# Minibinder design against a Tolypothrichaceae addiction module antitoxin

The binder covered a largely hydrophobic helical face of an addiction module antitoxin from Tolypothrichaceae, along with the edge of a neighbouring strand. The starting minibinder had 66 residues and met this surface with an N-terminal loop and its first two helices.

Target sequence (possibly one domain of the protein): MTESGPLALRITKSARKDLIDLLFKFFKQVMTKILLLPENPRPQDYKQLKGYSGVYRVNSGEYRILYTILEDAIEVFRVGKRNDDEVYENL

Starting binder: QEFISEEELIKFIVSVSKARLQELISKGNYTPEDIEEMGEILKFISEIDPSVAKEFKRLIEIALKQ

Structure prediction before any mutation:
């Protein structure tokens, strides 16, 4: 996907399921944000998830994208609404 | 655990986008908002897979001639 970034982009099975469940308007916005992560793993709105070392989040509207930054990859493992506790239950 | 390869990710994005485009086309009697969304889908897919974008453009052109 990325033309020149050193980081691969990996999407877990659970994140893929989260993405499929989105209305397309939000799928497009969320997916665009995800596709930029390999080139910019810590965008301006990033935060480390409190209580979880190495777990990060960024926002796309009302949605949060949870990911890890590995030596050679970005791994997106959850997408959900920002104030929905369910997003965090299966970490 | 289970990963999606870059090729599979592109196919996934294309599949979701095509399904939405086909849903819009099936409406007929397009609102300005529908037409705008068709264009946004085309722009999105053009950045992802230019060969698929050509197919989407054709589908849109046929739909708008009706």
């Amino acid at each position: 996907m990325t033309e020149s970034g050193p980081l691969a982009l990996r999407i877990t099975k659970s994140a893929r399921k989260d993405l499929i469940d989105l209305l397309f308007k939000f799928f497009k916005q969320v997916m665009t944000k995800i596709l930029l992560l390999p080139e910019n793993p810590r965008p301006q709105d990033y935060k480390q998830l409190k209580g979880y070392s190495g777990v990060y989040r960024v926002n796309s509207g009302e949605y949060r994208i949870l990911y890890t930054i590995l030596e050679d990859a970005i791994e997106v493992f959850r997408v959900g609404k920002r104030n929905d506790d369910e997003v965090y239950e299966n970490l | 655990q289970e990963f999606i390869s870059e090729e599979e990710l592109i196919k996934f994005i294309v599949s979701v986008s095509k399904a939405r485009l086909q849903e819009l086309i099936s409406k007929g009697n397009y609102t300005p908002e529908d037409i705008e969304e068709m264009g946004e889908i085309l722009k999105f897919i053009s950045e992802i897979d230019p060969s698929v974008a050509k197919e989407f453009k054709r589908l849109i052109e046929i739909a708008l001639k009706q």

All structures and outcomes here came from computational prediction, and none was tested experimentally. Each mutant was built on the running best and compared with it.

## 1. F3L+E6R+F44Y

Set against the starting design, F3L+E6R+F44Y was predicted to bind less well. In the binder's loop, Leu3 still touched target Arg10 but fell short of Glu75, which Phe3 had reached. Arg6, like Glu6, only grazed the target. In helix 2, Tyr44 kept target Lys28 and traded Met31 for Phe24. The loop also lost its backbone hydrogen bonds to target Ile11 and Lys13, so a looser loop may explain the decline.

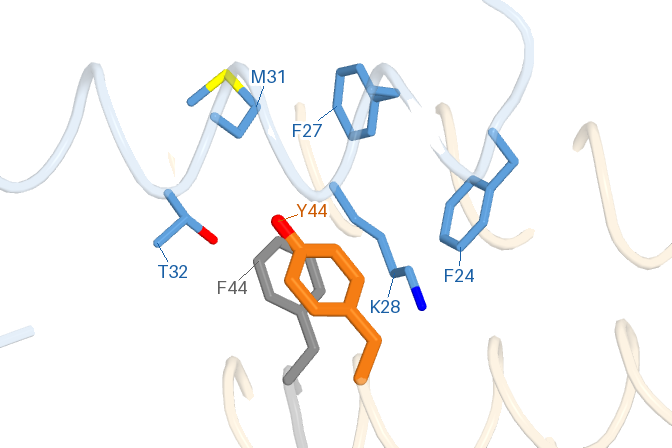
F44Y beside target Phe24, Lys28 and Met31, with the old side chain in gray, the new one in orange and target residues in blue. Throughout, dashed lines are the polar contacts of just the one model drawn; the text goes by what most predictions agree on, which may be fewer bonds.

## 2. I4M+F12S+E47P

Under I4M+F12S+E47P, predicted affinity went down sharply. Binder Met4 reproduced the contacts of Ile4 with target Ile11 and Arg16. In helix 1, Phe12 had lain against target Arg16, Leu19, Ile20 and Phe27, whereas Ser12 offered only a hydrogen bond to Arg16. Emptying that hydrophobic site was a likely cost, though Pro47 could also have distorted helix 2.

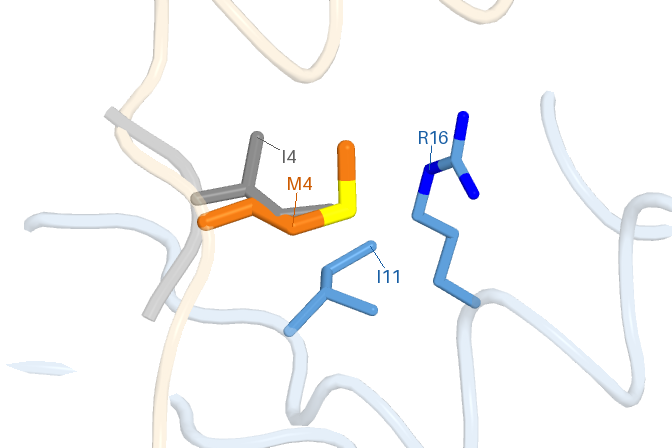
I4M beside target Ile11 and Arg16.

## 3. F3Y

For F3Y, the predicted outcome was a gain of affinity. The binder's ring stayed against target Arg10 and Glu75, added contact with Thr12, and formed a hydrogen bond to Glu75. Tyrosine plausibly suited this polar spot because it combines a flat packing surface with a hydroxyl. Although binder Phe44 lost touch with target Met31, the mutant became the running best.

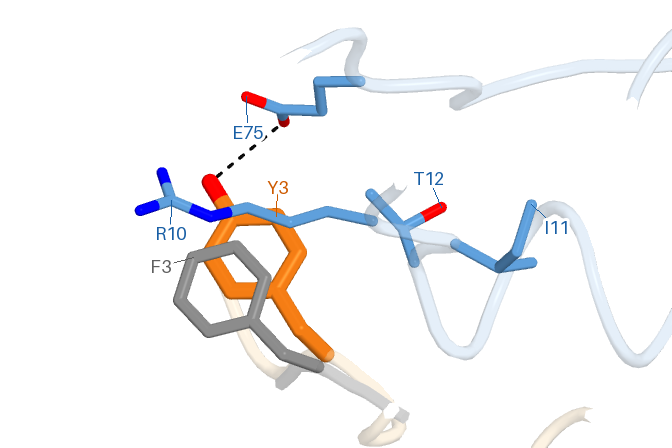
F3Y among target Arg10, Ile11, Thr12 and Glu75.

## 4. I13Q+E40K+F44L

Following I13Q+E40K+F44L, modelled affinity decreased steeply. The binder could not be placed reliably, so only the old contacts offered clues. Its Ile13 had rested on target Phe27 and Met31, and its Phe44 on Phe24 and Lys28. Binder Glu40 had formed a salt bridge with target Lys28, which a lysine could have turned into repulsion.

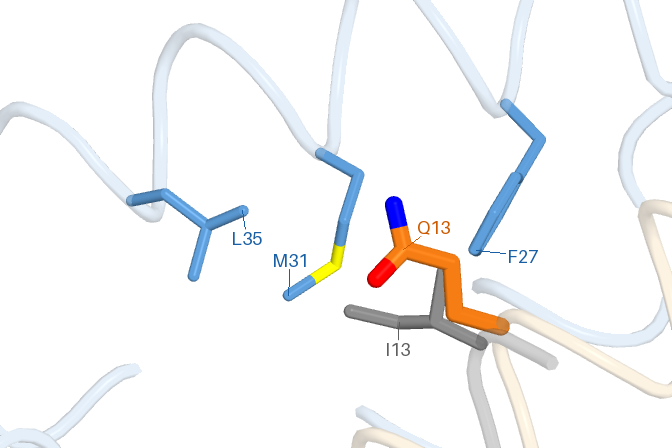
I13Q beside target Phe27, Met31 and Leu35.

## 5. I4E+F44M+E47L

The I4E+F44M+E47L mutant was computed to bind more weakly than the running best, and its pose shifted. Binder Glu4 gave up the backbone pairing and packing that Ile4 had with target Ile11, making a backbone hydrogen bond to Arg16 instead. Met44 traded target Phe24 for Met31, while Leu47 reached Leu35 and Leu36 in place of a backbone bond to Met1. The new contacts apparently did not make up for displacing the binder's loop.

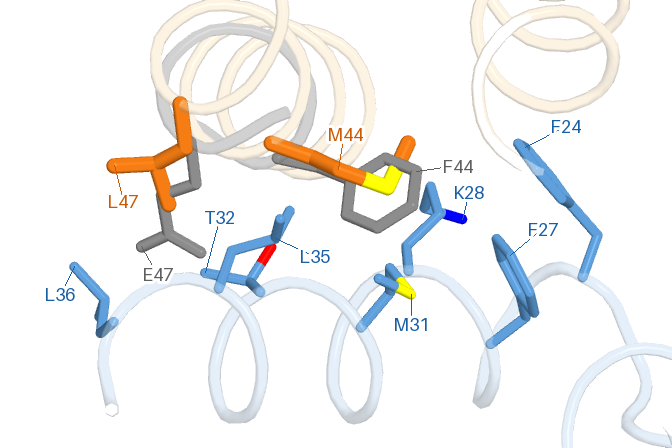
F44M+E47L near target Lys28, Met31, Leu35 and Leu36, with the old binder laid onto the new pose.

## 6. Y3S+I4T+I48E

With Y3S+I4T+I48E, expected affinity dropped a long way, and no dependable pose emerged. The swaps removed the binder's ring from target Arg10, Thr12 and Glu75 and put a smaller, more polar residue by Ile11. They also introduced a charge where Ile48 had brushed target Leu35. Any of these could have contributed.

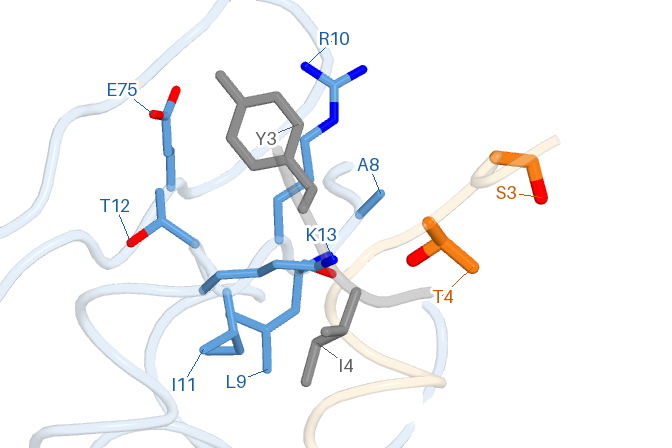
Y3S+I4T near target Arg10, Ile11, Thr12 and Glu75, with the mutant laid onto the earlier design's pose.

## 7. Y3F+I48T

The prediction for Y3F+I48T was a loss of affinity. Binder Phe3 still lay against target Arg10, Thr12 and Glu75 but could not hydrogen-bond to Glu75. Thr48 skimmed target Leu35 much as Ile48 had. The result was consistent with a useful hydroxyl at position 3, although this mutant did not isolate it.

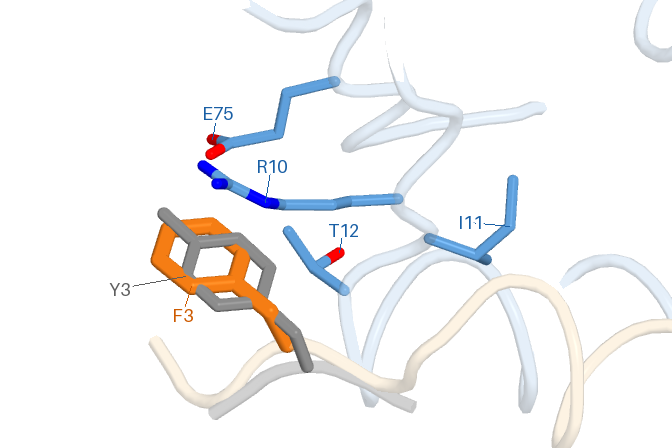
Y3F among target Arg10, Ile11, Thr12 and Glu75.

## 8. I4M+E6Y+V16Q

After I4M+E6Y+V16Q, predicted affinity increased. Binder Met4 preserved the backbone bond to target Ile11 and the packing on Ile11 and Arg16. Tyr6, early in helix 1, lightly touched target Leu9 and Leu35, where Glu6 had only grazed Thr2. Gln16 kept target Phe27 but lost Phe24. An aromatic ring may have suited the two leucines, but the contacts did not clearly explain the gain. All three swaps were carried forward.

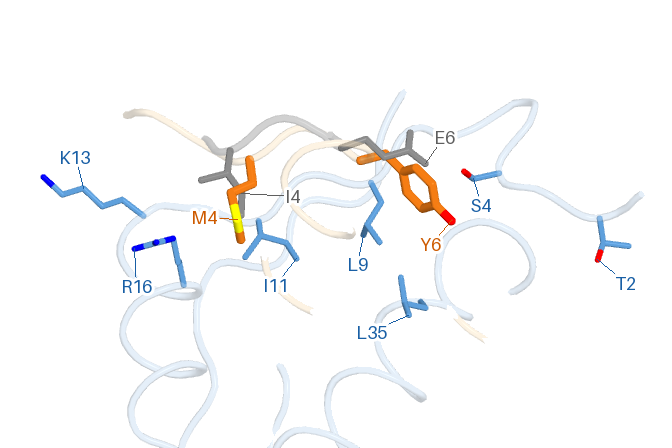
I4M+E6Y near target Leu9, Ile11, Arg16 and Leu35.

## 9. Y3F+Q16E+I48W

Compared with the running best, Y3F+Q16E+I48W had far inferior predicted binding. Binder Phe3 touched target Thr12 and Glu75 as well as Arg10, the only residue Tyr3 had been packing against at this stage. The bulky Trp48 settled on target Leu35, but binder Ile13 lost Phe27. Glu16 stayed on target Phe27, so a charge beside that nonpolar ring may have outweighed the added packing.

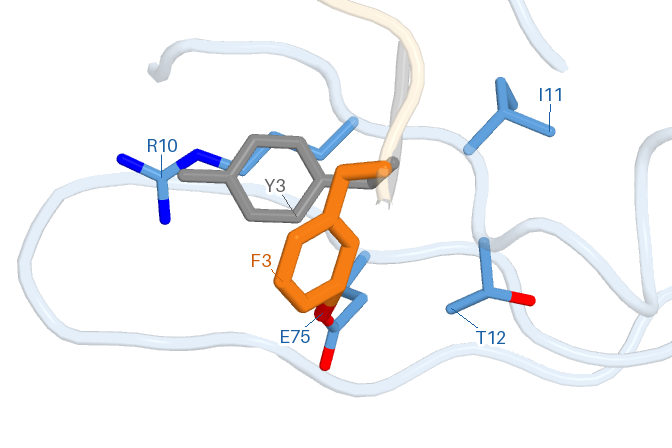
Y3F beside target Arg10, Thr12 and Glu75.

## 10. Y3E+S5Q+F12M

Under Y3E+S5Q+F12M, computed affinity went down. Binder Glu3 made a salt bridge with target Arg10 but also sat near the like charge of Glu75. Gln5 lost the faint contact Ser5 had with target Leu9. Met12 held target Ile20 and Phe27 but not Arg16 or Leu19. Repulsion and thinner packing were both possible causes.

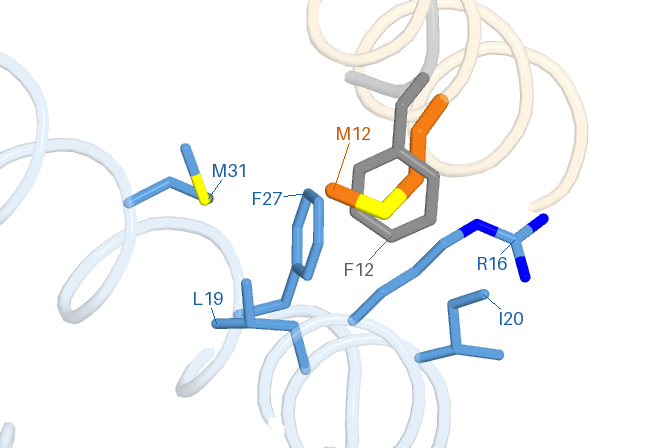
F12M among target Arg16, Leu19, Ile20 and Phe27.

## 11. Q1S+E2N+S5T

For Q1S+E2N+S5T, the modelled outcome was a gain of affinity. In the binder's loop, Ser1 newly brushed target Lys13, Asn2 kept the backbone hydrogen bond to Lys13, and Thr5 remained barely in reach of Leu9. Binder Tyr3 gained a hydrogen bond to target Arg10. The loop may have seated better, though these small changes explained little. This mutant became the running best.

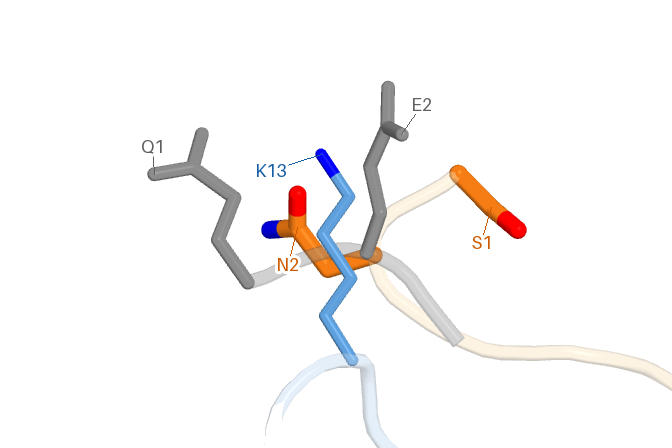
Q1S+E2N beside target Lys13.

## 12. I13V+R20F+E40F

Predicted affinity following I13V+R20F+E40F decreased greatly. Binder Val13 retained target Phe27 and Met31, and Phe20 added Phe27 to the Phe24 contact that Arg20 had made. Phe40 made no lasting contact, whereas Glu40 had been just within reach of target Lys28. Binder Ser17 also left target Phe24, and Tyr3 lost its bond to Arg10. Removing the acid near Lys28 may have mattered, but the contacts did not account for so large a fall.

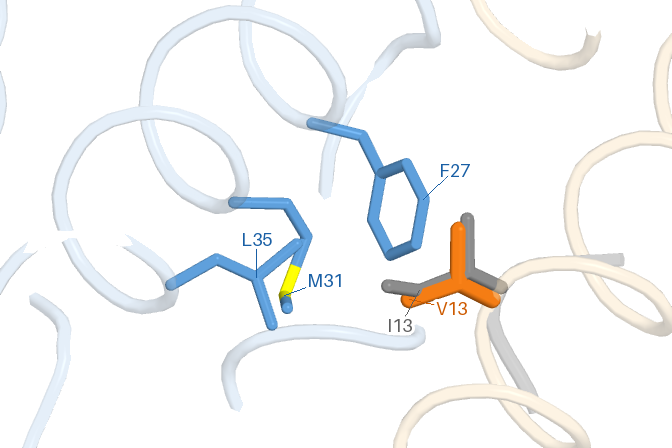
I13V beside target Phe27, Met31 and Leu35.

## 13. Y6L+Q16K+R20H

Y6L+Q16K+R20H was predicted to bind less tightly than the running best. Binder Tyr6 had by then been packing on target Glu3, Ser4 and Leu35, while Leu6 only skimmed Leu9 and Leu35. Lys16 added target Phe24 and hydrogen bonds to the backbone of Ile20 and Leu22, and His20 stayed on Phe24. These gains perhaps failed to offset the missing ring and the lost links from binder Tyr3 and Phe12 to target Arg10 and Arg16, respectively.

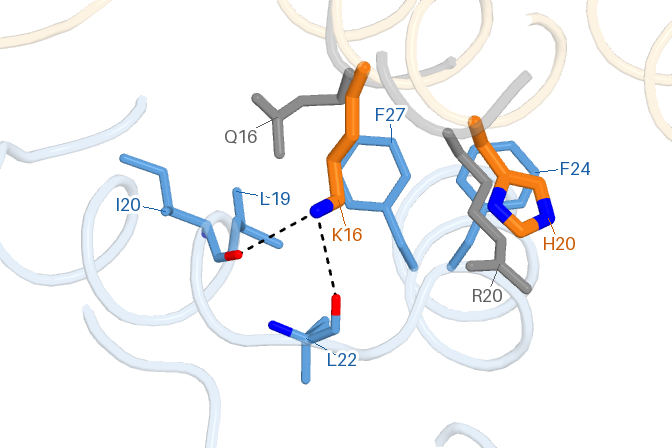
Q16K+R20H near target Ile20, Leu22, Phe24 and Phe27.

## 14. E37D

Under E37D, predicted affinity held steady. Glu37, in the binder's helix 2, had only grazed target Phe24, and the shorter Asp37 made no persistent contact. That touch seemed to contribute little, and the swap was not kept.

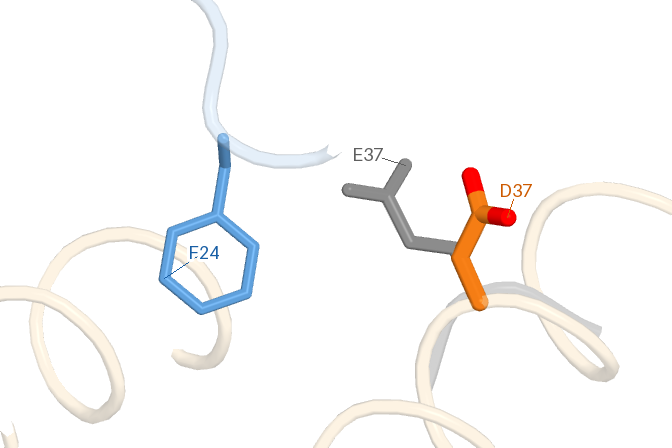
E37D near target Phe24.

## 15. L9A+I48V

The computed outcome for L9A+I48V was a gain of affinity. Binder Leu9 had packed on target Leu9, Ile11 and Met31, which Ala9 only brushed, and Val48 withdrew from Leu35. Their neighbours gained, however: binder Tyr6 packed on target Leu9, and binder Ile10 and Ile13 on Leu35. Smaller side chains may have let helix 1 settle more snugly. Both swaps were carried forward, despite the loss of binder Tyr3's bond to target Arg10.

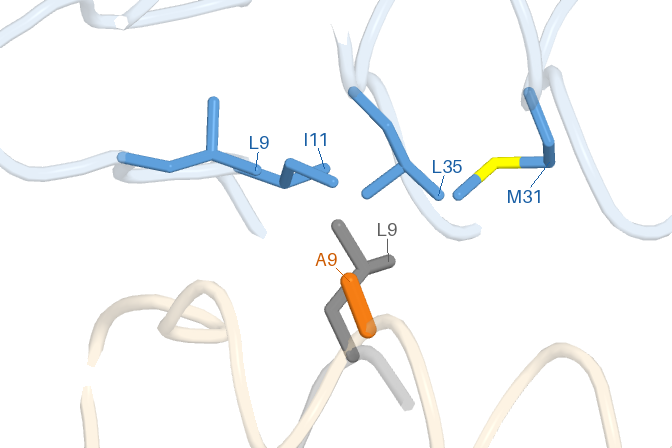
L9A among target Leu9, Ile11, Met31 and Leu35.

## 16. F12L+I13T+F44L

After F12L+I13T+F44L, modelled affinity was roughly maintained. Binder Leu12 kept target Ile20 and Phe27 but lost Arg16, Leu19 and Met31. Thr13 kept Phe27 but lost Met31 and Leu35, and Leu44 matched Phe44 on Lys28. New packing of binder Ala9 on target Met31 and binder Gln16 on Phe24 may have compensated. The running best was unchanged.

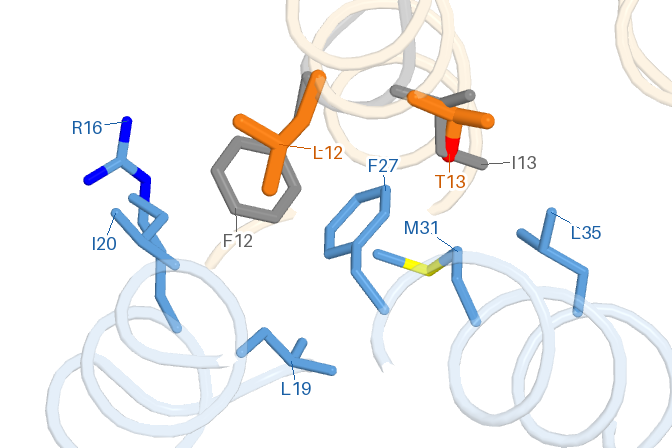
F12L+I13T near target Leu19, Ile20, Phe27, Met31 and Leu35.

## 17. M4E+T5S+I10Y

Set against the running best, M4E+T5S+I10Y was predicted to bind far worse, and its placement was too uncertain to read contacts from. Binder Met4 had lain on target Ile11 and Arg16, Thr5 had grazed Leu9, and Ile10 had rested on Leu35. As in mutant 5, an acid at position 4 may have been a poor partner for Ile11, though Tyr10 could also have crowded the interface.

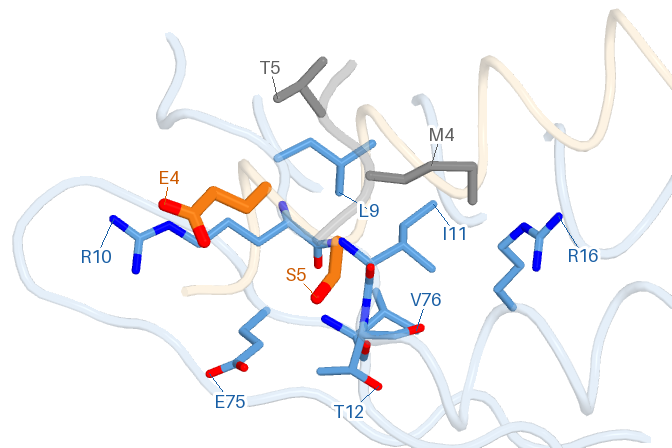
M4E+T5S near target Leu9, Ile11 and Arg16, with the mutant laid onto the earlier design's pose.

## 18. M4W+Y6F

With M4W+Y6F, expected affinity went down markedly. Binder Trp4 kept Met4's contacts with target Ile11 and Arg16, and Phe6 kept Tyr6's with Leu9 and Leu35. The only loss was between binder Phe12 and target Arg16. Crowding by tryptophan or the missing hydroxyl might have been responsible, but the contacts left the size of the drop unexplained.

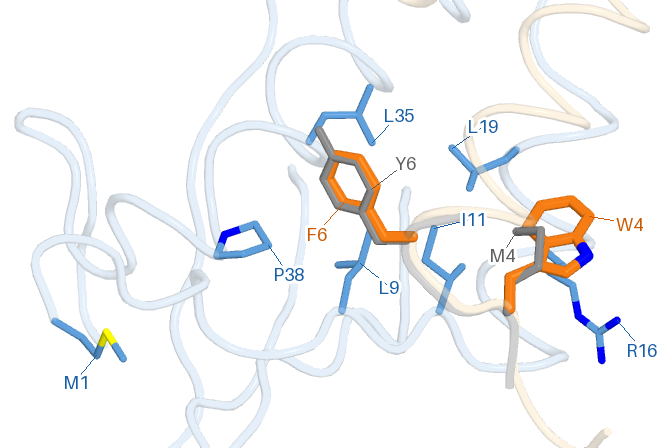
M4W+Y6F near target Leu9, Ile11, Arg16 and Leu35.

## The best design and what the target favors

The best design overall was mutant 15, which carried Q1S+E2N+F3Y+I4M+S5T+E6Y+L9A+V16Q+I48V. It had a confidently modelled interface and was predicted to bind far better than the start.

Final binder: SNYMTYEEAIKFIVSQSKARLQELISKGNYTPEDIEEMGEILKFISEVDPSVAKEFKRLIEIALKQ

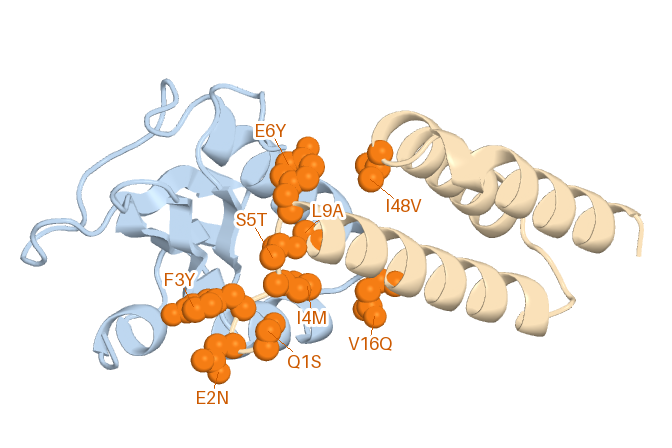
The final complex, with the target in pale blue, the binder in pale orange and side chains that differ from the start as orange spheres.

In the binder's loop, the predictions favored tyrosine at position 3, against target Arg10, Thr12 and Glu75. This was the only gain traced to a single swap. At position 4 they favored methionine or isoleucine, with the backbone paired to target Ile11.

Along helix 1, they favored Tyr6 and Ile10 over target Leu35, a small residue at position 9 (tested alongside Val48), and a hydrophobic residue at position 12 against target Ile20 and Phe27. Binder Ile13 and the uncharged Gln16 also covered Phe27, while Ser17, Arg20 and Ile41 covered target Phe24. At target Lys28, the preferred partners were an acid at position 40 and a nonpolar side chain at 44. Positions 12, 13 and 44 tolerated being trimmed together to leucine, threonine and leucine.

The predictions disfavored mutants with no ring at position 3, a polar residue or tryptophan at 4, serine at 12, a charge at 16, or lysine or phenylalanine at 40. These swaps were tested only in combination, so each remained a tentative warning. Extra contacts alone did not ensure better predicted binding.